Student: The target is a YwqK family antitoxin from Verrucomicrobiota: MKSLLVFFLMTSLPLLGAETKEVAIKSLQKRGEAGKQRHYLPDQNTPFTGKAVAYWHGGQKMTEISYKDGKRDGTKFHWYETGGKLSEINYKDGKHHGPLIAWNEFGQLRRKGTHVDGQMDGIWRNWYKGGQKENEATYIDGLMGTAIVWTPAGERCPETKVEDGNGIMVRYTEGGWPWLRITYRHGKMTGWRHFPPPPEEKSGPGEVTSVSPPPFQPFRLYCSSISLRPLRRL

The binder is a nanobody, starting as: QLQLVESGGGLVQAGGSMRLSCAASRNIENYVMGWHRQAPGKQRELVASILGDVPKYADSVKGRFTISRDNTKNTVYLQMNSLKVEDTAVYYCAAVGLNDKYEYWGQGTQVTVSS

Predicted starting complex, target first:
């Protein structure tokens, strides 16, 4: 037994077990038919089991992926360059399976839900920056059943109504403007359209109609910083 | 976090065809994917967009351009037929996330239509 201290340090880290292979993500090779590929280390004939990692330029861990027999199995972690956690995503046998949690760069929840055998299942939630819930939707075998949407100011979106997989879901920007209207039938999206961007000031007679902006350019065009309830929360 | 890389641009004669590709660094299922273009001295404009398998087009390209996607390859395509000199522009791939609310843009690829 070489160094008990070295072995102890390796086992005292959040890594479980006495021996876990860690390799660079870039060192893994995909082999096999499309859709059935496994990951291998170079010059090895057995599929990789262990952890694959990548780092930000400044040395902070960016990604850690657990593999078993060449397929993702266990938790995939991502971190922001500042070291804060970005996401935890669980896999089994190469498919999403179990909890998914994501955070924004301020450490607040951004998205949370569960997969079963590669499909979204149960209640899924998303949040705006600052912690206001954006939407809550249910899924069964990857099909949407229900959806509720709130604005960044916390008001229920009246146009959003999905029941038994049928209806309308409206999505809002962080600035509180609707930008996307999605139609669902039998739990699947069957149509969508965008809203025009808000005018930067009150619409003059046709003048602001965006001389321009295509539907996707204006995502960051204009945001109101005023909460719908600023006076009550001050 | 999402990276987009365009390819397939170049020089083509008017009336010709060209296909642009946009490779994404991860699954594009939850993104509104689109193609924009910017002609010299003009503002950038939306050409086509797609969410799921439902495409939309600017009036100027309807019937000539087709947007499509292949989620197994994380790739979006723009098939451009019956090209006109007015289609000359830098073409950009763009994505807007349904869940993260960020805009992502590629570097652009030049399309030049000669008469």
């Amino acid at each position: 037994m070489k160094s008990l201290l070295v072995f102890f340090l390796m086992t005292s880290l959040p890594l479980l077990g006495a021996e876990t292979k860690e390799v660079a993500i870039k060192s893994l090779q995909k082999r096999g038919e499309a859709g059935k590929q496994r990951h291998y280390l170079p010059d090895q004939n057995t599929p990789f089991t262990g952890k694959a990692v990548a780092y930000w330029h400044g040395g902070q861990k960016m990604t850690e992926i657990s593999y078993k027999d060449g397929k993702r199995d266990g938790t995939k972690f991502h971190w922001y360059e500042t070291g804060g956690k970005l996401s935890e995503i669980n896999y089994k046998d190469g498919k999403h399976h179990g909890p998914l949690i994501a955070w924004n760069e301020f450490g607040q929840l951004r998205r949370k839900g569960t997969h079963v055998d590669g499909q979204m299942d149960g209640i899924w939630r998303n949040w705006y920056k600052g912690g206001q819930k954006e939407n809550e939707a249910t899924y069964i075998d990857g099909l949407m059943g229900t959806a509720i949407v709130w604005t960044p100011a916390g008001e229920r979106c009246p146009e959003t109504k999905v029941e038994d997989g049928n209806g309308i879901m409206v999505r809002y920007t962080e600035g509180g403007w609707p930008w996307l209207r999605i139609t669902y039938r039998h739990g699947k999206m069957t149509g969508w359209r965008h809203f025009p961007p808000p005018p930067e000031e009150k619409s003059g007679p046709g003048e602001v109609t965006s001389v321009s902006p295509p539907p996707f350019q204006p995502f960051r065009l204009y945001c109101s910083s005023i909460s719908l309830r600023p006076l009550r929360r001050l | 976090q999402l990276q987009l890389v365009e390819s397939g641009g170049g020089l083509v004669q008017a009336g010709g065809s060209m296909r642009l590709s946009c490779a994404a660094s991860r699954n594009i299922e939850n993104y509104v994917m689109g193609w924009h273009r910017q002609a010299p001295g003009k503002q950038r404009e939306l050409v086509a967009s797609i969410l799921g398998d439902v495409p939309k087009y600017a009036d100027s390209v309807k019937g000539r351009f087709t947007i499509s996607r292949d989620n197994t390859k994380n790739t979006v395509y723009l098939q451009m037929n019956s090209l006109k000199v007015e289609d000359t522009a830098v073409y950009y791939c763009a994505a807007v996330g349904l869940n993260d609310k960020y805009e992502y843009w590629g570097q652009g690829t030049q399309v030049t239509v000669s008469s």

Where does it sit?

Tutor: Against the target's beta strands and neighbouring loops. All structures and binding outcomes here are computed, not measured. Numbering runs sequentially along each chain rather than by an antibody scheme. Each design is compared with its parent, the best design so far.

Student: What does Gly97Ile do? That CDR3 glycine only grazes target Trp179.

Tutor: It is predicted to destabilize the complex. No reliable pose emerges, so a lack of room for isoleucine is only a guess.

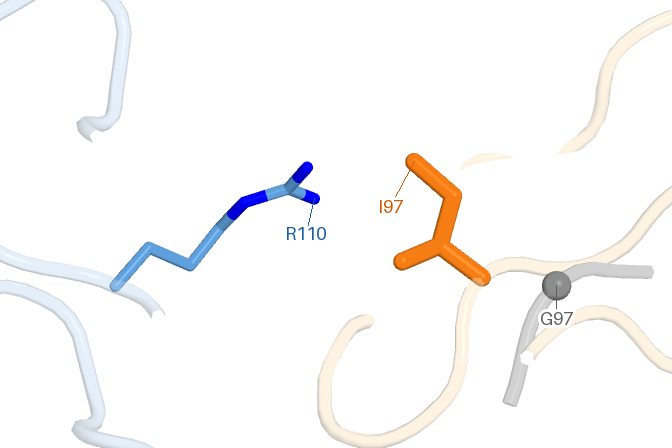
Gly97Ile near target Arg110, with the old residue gray, the new one orange and the target blue. These views use one predicted model apiece and draw its polar contacts as dashes; only those that persist from model to model count as bonds in the text.

Student: And Val32Ile, in CDR1? The valine rests against target Trp179, Trp192 and Phe216.

Tutor: That is predicted to boost binding greatly, and it becomes the parent. Ile32 keeps both tryptophans and trades Phe216 for target Leu180, so its extra carbon may fill this hydrophobic patch better. As the pose shifts, binder Leu51 also reaches Leu180 and binder Lys101 meets Trp179, while framework Arg44 loses its hydrogen bond to target Gln217.

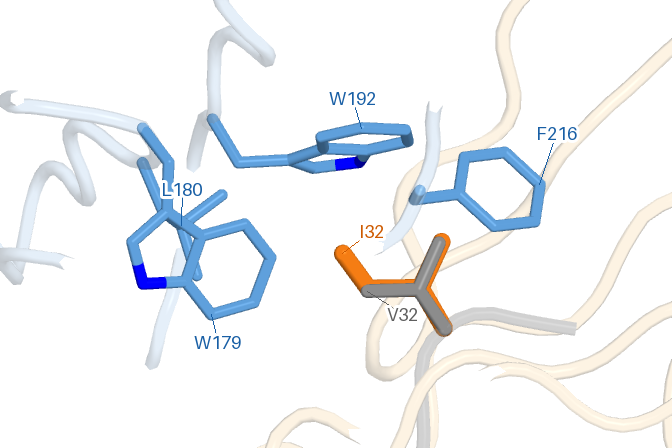
Val32Ile with target Trp179, Leu180, Trp192 and Phe216.

Student: In CDR3, Asn99 brushes target Arg110, Arg111, Asn126 and Arg171. What about Asn99Phe?

Tutor: Predicted binding is essentially unchanged, so the parent stays. The ring lies against Arg111, Asn126 and Arg171, but binder Leu51 and Lys101 lose their new contacts, perhaps cancelling the gain.

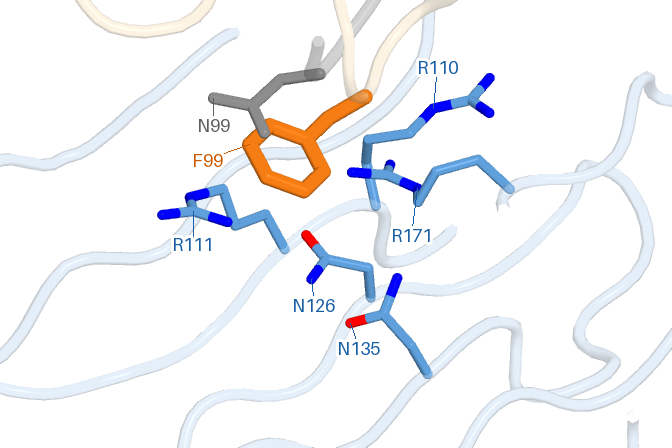
Asn99Phe with target Arg110, Arg111, Asn126 and Arg171.

Student: How about Val96Asp + Glu103Asp, also in CDR3? Val96 touches target Trp179 and Phe216, and Glu103 touches target Pro215.

Tutor: The pair is predicted to diminish binding. The nanobody sits differently, with Asp96 just skimming target Trp179 and His194, and Asp103 target Arg229. Lost packing may be responsible, but neither swap can be singled out.

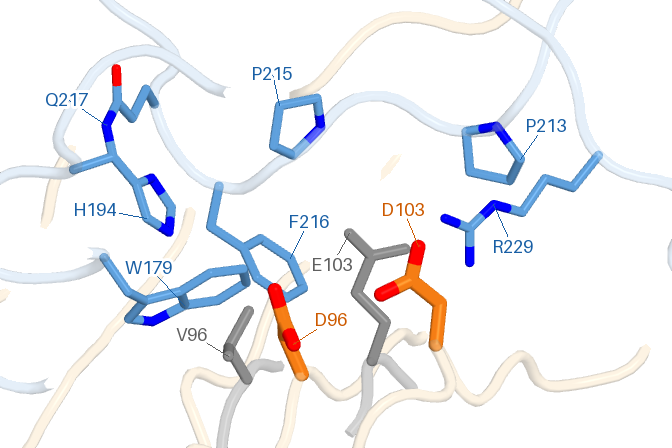
Val96Asp + Glu103Asp with target Trp179, His194, Pro215, Phe216 and Arg229.

Student: What if Glu103Tyr alone replaces that glutamate beside target Pro215?

Tutor: The complex is predicted to be about as stable, and the swap is not kept. Tyr103 contacts and hydrogen bonds to target His194, and binder Asn99 gains a backbone hydrogen bond with target Arg110. The contacts don't explain why no benefit follows.

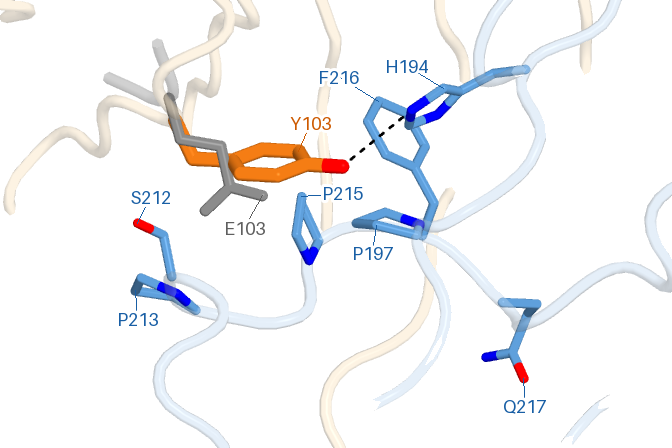
Glu103Tyr with target His194, Pro215 and Phe216.

Student: In CDR2, Leu51 nestles against target Leu180, Met189 and Trp192. What happens with Leu51Gly?

Tutor: It is predicted to destabilize the complex severely. Glycine hardly reaches Met189 and Trp192, probably leaving a hydrophobic gap. Binder Ile32 also loses target Trp179, and binder Val54 its backbone hydrogen bond with Trp192.

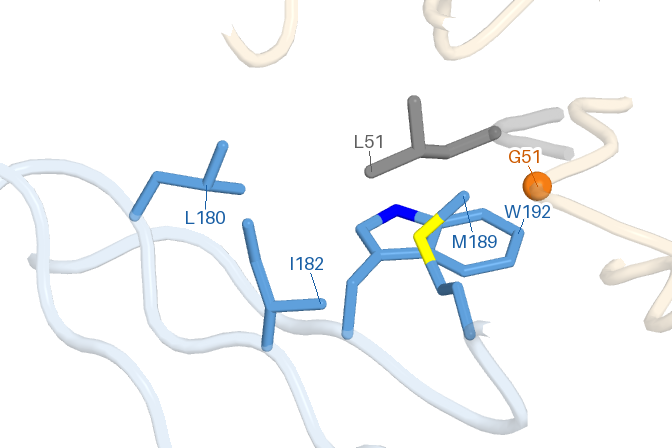
Leu51Gly with target Leu180, Met189 and Trp192.

Student: And Lys56Asn? This CDR2 lysine leans on target Trp192 and hydrogen bonds to its backbone.

Tutor: This design is predicted to stabilize the complex and takes over as parent. Asn56 makes the same contacts in a shifted pose, so they offer no explanation. Possibly a shorter side chain gives up less freedom in forming the bond.

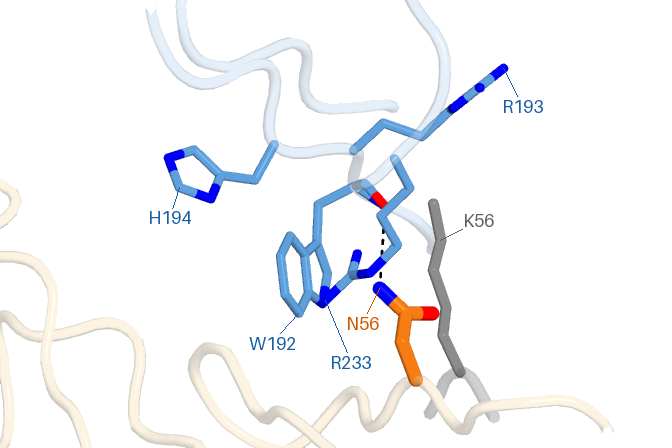
Lys56Asn with target Trp192, Arg193 and His194.

Student: Nearby, binder Val54 touches target Met189, Thr190 and Trp192, with a backbone hydrogen bond to the tryptophan. What of Val54Thr?

Tutor: It is predicted to diminish binding sharply. Thr54 keeps the hydrogen bond and loses only Thr190. Threonine resembles valine in shape but has a hydroxyl in place of a methyl, which may be costly to bury here.

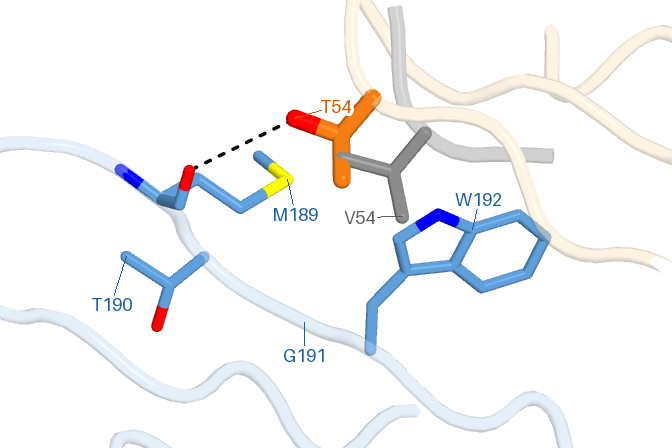
Val54Thr with target Met189, Thr190 and Trp192.

Student: In CDR3, Lys101 forms salt bridges with target Glu134 and Glu174 and lies against Trp179, though the target's positive Arg171 is close. What does Lys101Glu do?

Tutor: Reversing the charge is predicted to destabilize the complex greatly. The salt bridges vanish, and Glu101 sits against Glu174, where repulsion is likely. Binder Asn56 also loses its hydrogen bond to target Trp192.

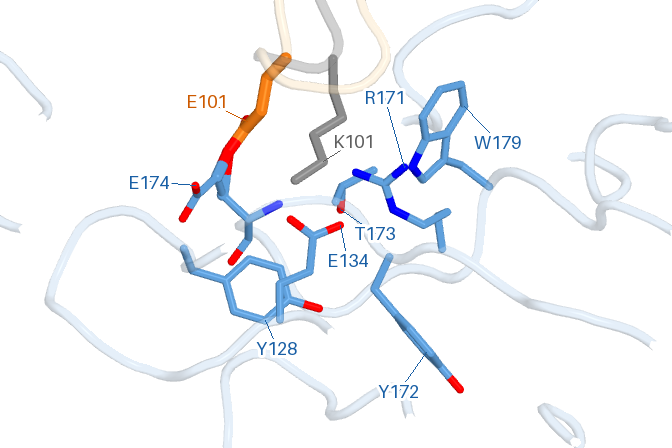
Lys101Glu with target Glu134, Arg171, Glu174 and Trp179.

Student: Consider Asn56Ile + Lys101Val, replacing the asparagine bonded to target Trp192 and the lysine paired with those glutamates.

Tutor: Together they are predicted to diminish binding steeply. Ile56 still touches Trp192, and Val101 meets target Thr173, Trp179 and Phe216. Nonpolar contact apparently cannot replace the lost hydrogen bond and salt bridges, though each swap's share is unknown.

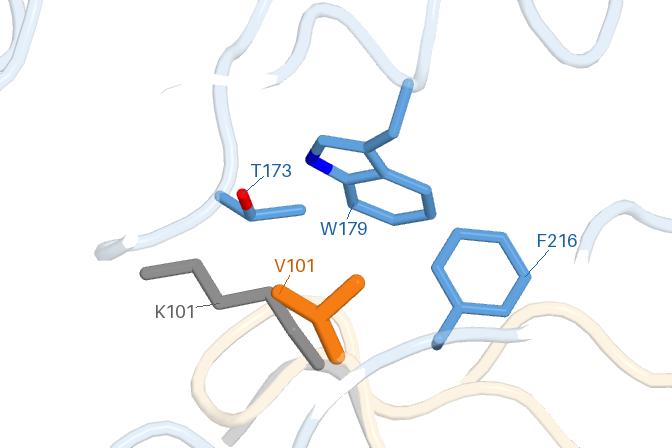
Lys101Val with target Thr173, Trp179 and Phe216, the old binder laid onto the new pose.

Student: And Lys101Gly, removing the side chain that reaches target Glu134, Glu174 and Trp179?

Tutor: That is predicted to destabilize the complex badly. There is no trustworthy pose to inspect, but glutamate, valine and glycine all lack lysine's positive charge and reach, which suggests those features matter.

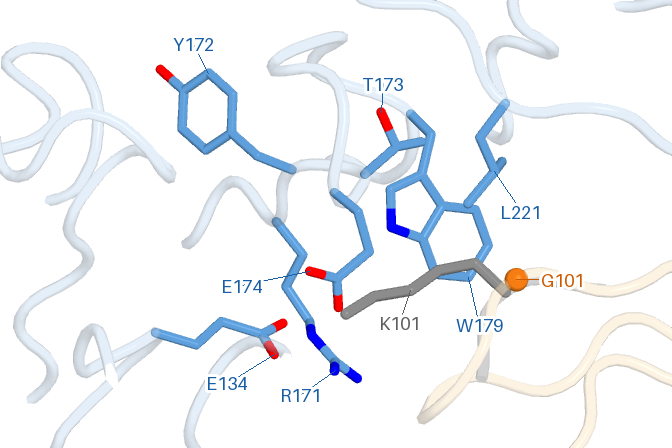
Lys101Gly laid onto the parent's pose, with target Glu134, Glu174 and Trp179.

Student: What about Val96Glu + Asn99Phe? In this parent, Val96 contacts target Trp179 and Asn99 contacts target Arg110.

Tutor: The combination is predicted to boost binding, and both swaps are carried forward. Glu96 touches and hydrogen bonds to target Trp179 and His194, while Phe99 lies against target Arg110, Arg111 and Asn126. Binder Lys101 gains a hydrogen bond to the backbone of target Tyr172, and binder Ile32 exchanges target Trp179 for Leu180. Glutamate may reach partners that the shorter aspartate only skims. Asn99Phe alone is neutral in an earlier parent, which hints at a role for Glu96, but no design isolates it.

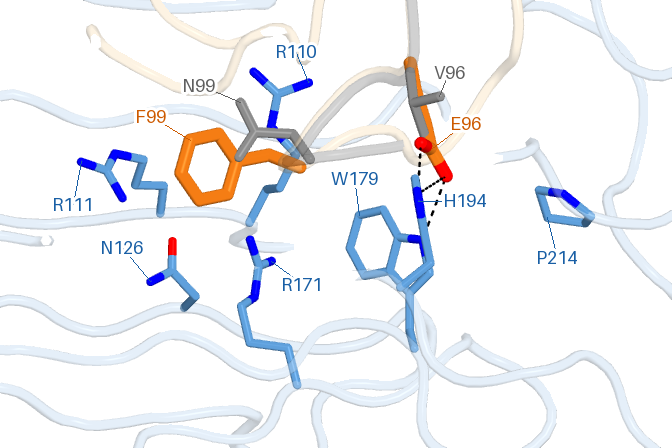
Val96Glu + Asn99Phe with target Arg110, Arg111, Asn126, Trp179 and His194.

Student: Asp100 in CDR3 has only a glancing contact with target Arg110. How does Asp100Tyr fare?

Tutor: It is predicted to diminish binding. The ring merely brushes target Tyr80, Trp103 and Arg110, while binder Lys101 loses its links to target Glu134 and Tyr172. The bulkier residue probably pulls its neighbour out of position.

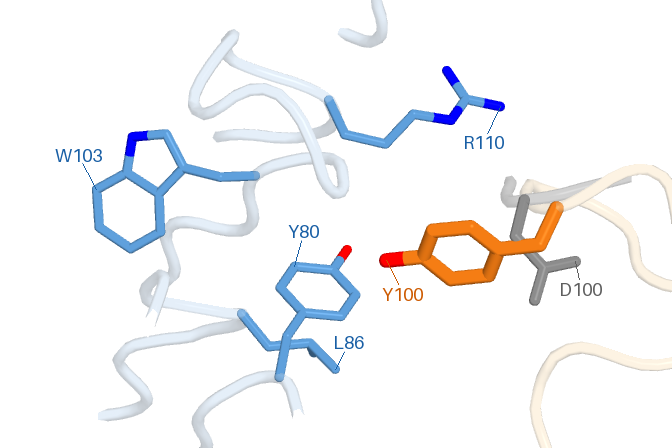
Asp100Tyr with target Tyr80, Trp103 and Arg110.

Student: And Tyr102Phe + Tyr104Phe in CDR3? Tyr102 hydrogen bonds to target Glu105 and rests on target Leu228, while Tyr104 has no lasting target contact.

Tutor: Predicted stability is much the same, so the parent stands. Phe102 only grazes target Lys129, and Phe104 still has no steady partner. The lost hydrogen bond seems to contribute little.

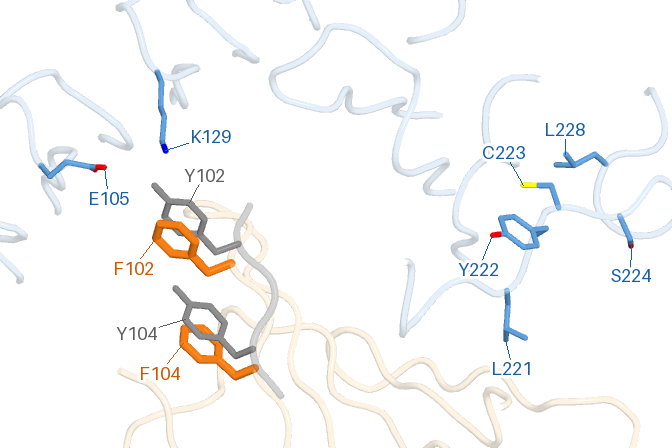
Tyr102Phe + Tyr104Phe with target Glu105, Lys129 and Leu228.

Student: Which design ranks best overall?

Tutor: Val32Ile + Lys56Asn + Val96Glu + Asn99Phe, which has a confidently modelled interface and is predicted to boost binding greatly over the start: QLQLVESGGGLVQAGGSMRLSCAASRNIENYIMGWHRQAPGKQRELVASILGDVPNYADSVKGRFTISRDNTKNTVYLQMNSLKVEDTAVYYCAAEGLFDKYEYWGQGTQVTVSS

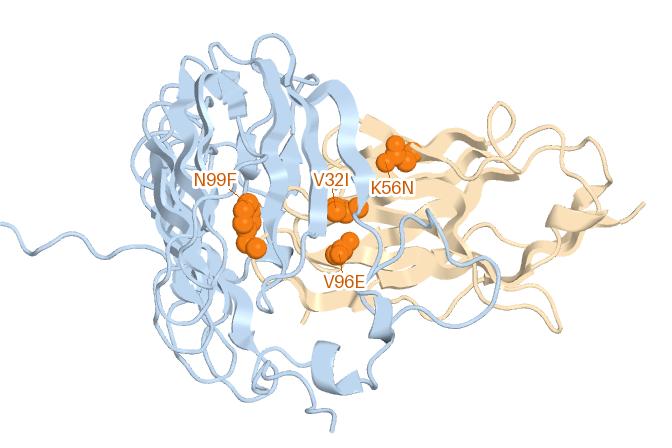
The final complex, with the target pale blue, the binder pale orange and side chains that differ from the start as orange spheres.

Student: So what does this target want from a binder?

Tutor: The predictions favor hydrophobic side chains around target Leu180, Met189 and Trp192, supplied by binder Ile32, Leu51 and Val54, with binder Asn56 hydrogen bonding to the Trp192 backbone. In CDR3 they favor a long, positive Lys101 for target Glu134 and Glu174. They also favor binder Glu96 and Phe99 as a pair, one accepting hydrogen bonds from target Trp179 and His194, the other laying its ring against target Arg110 and Arg111.

Binder positions 102 to 104 appear more tolerant. The changes to avoid, by these predictions, are stripping the side chain at 51, adding polarity at 54, removing the positive charge at 101, and adding bulk at 97 or 100.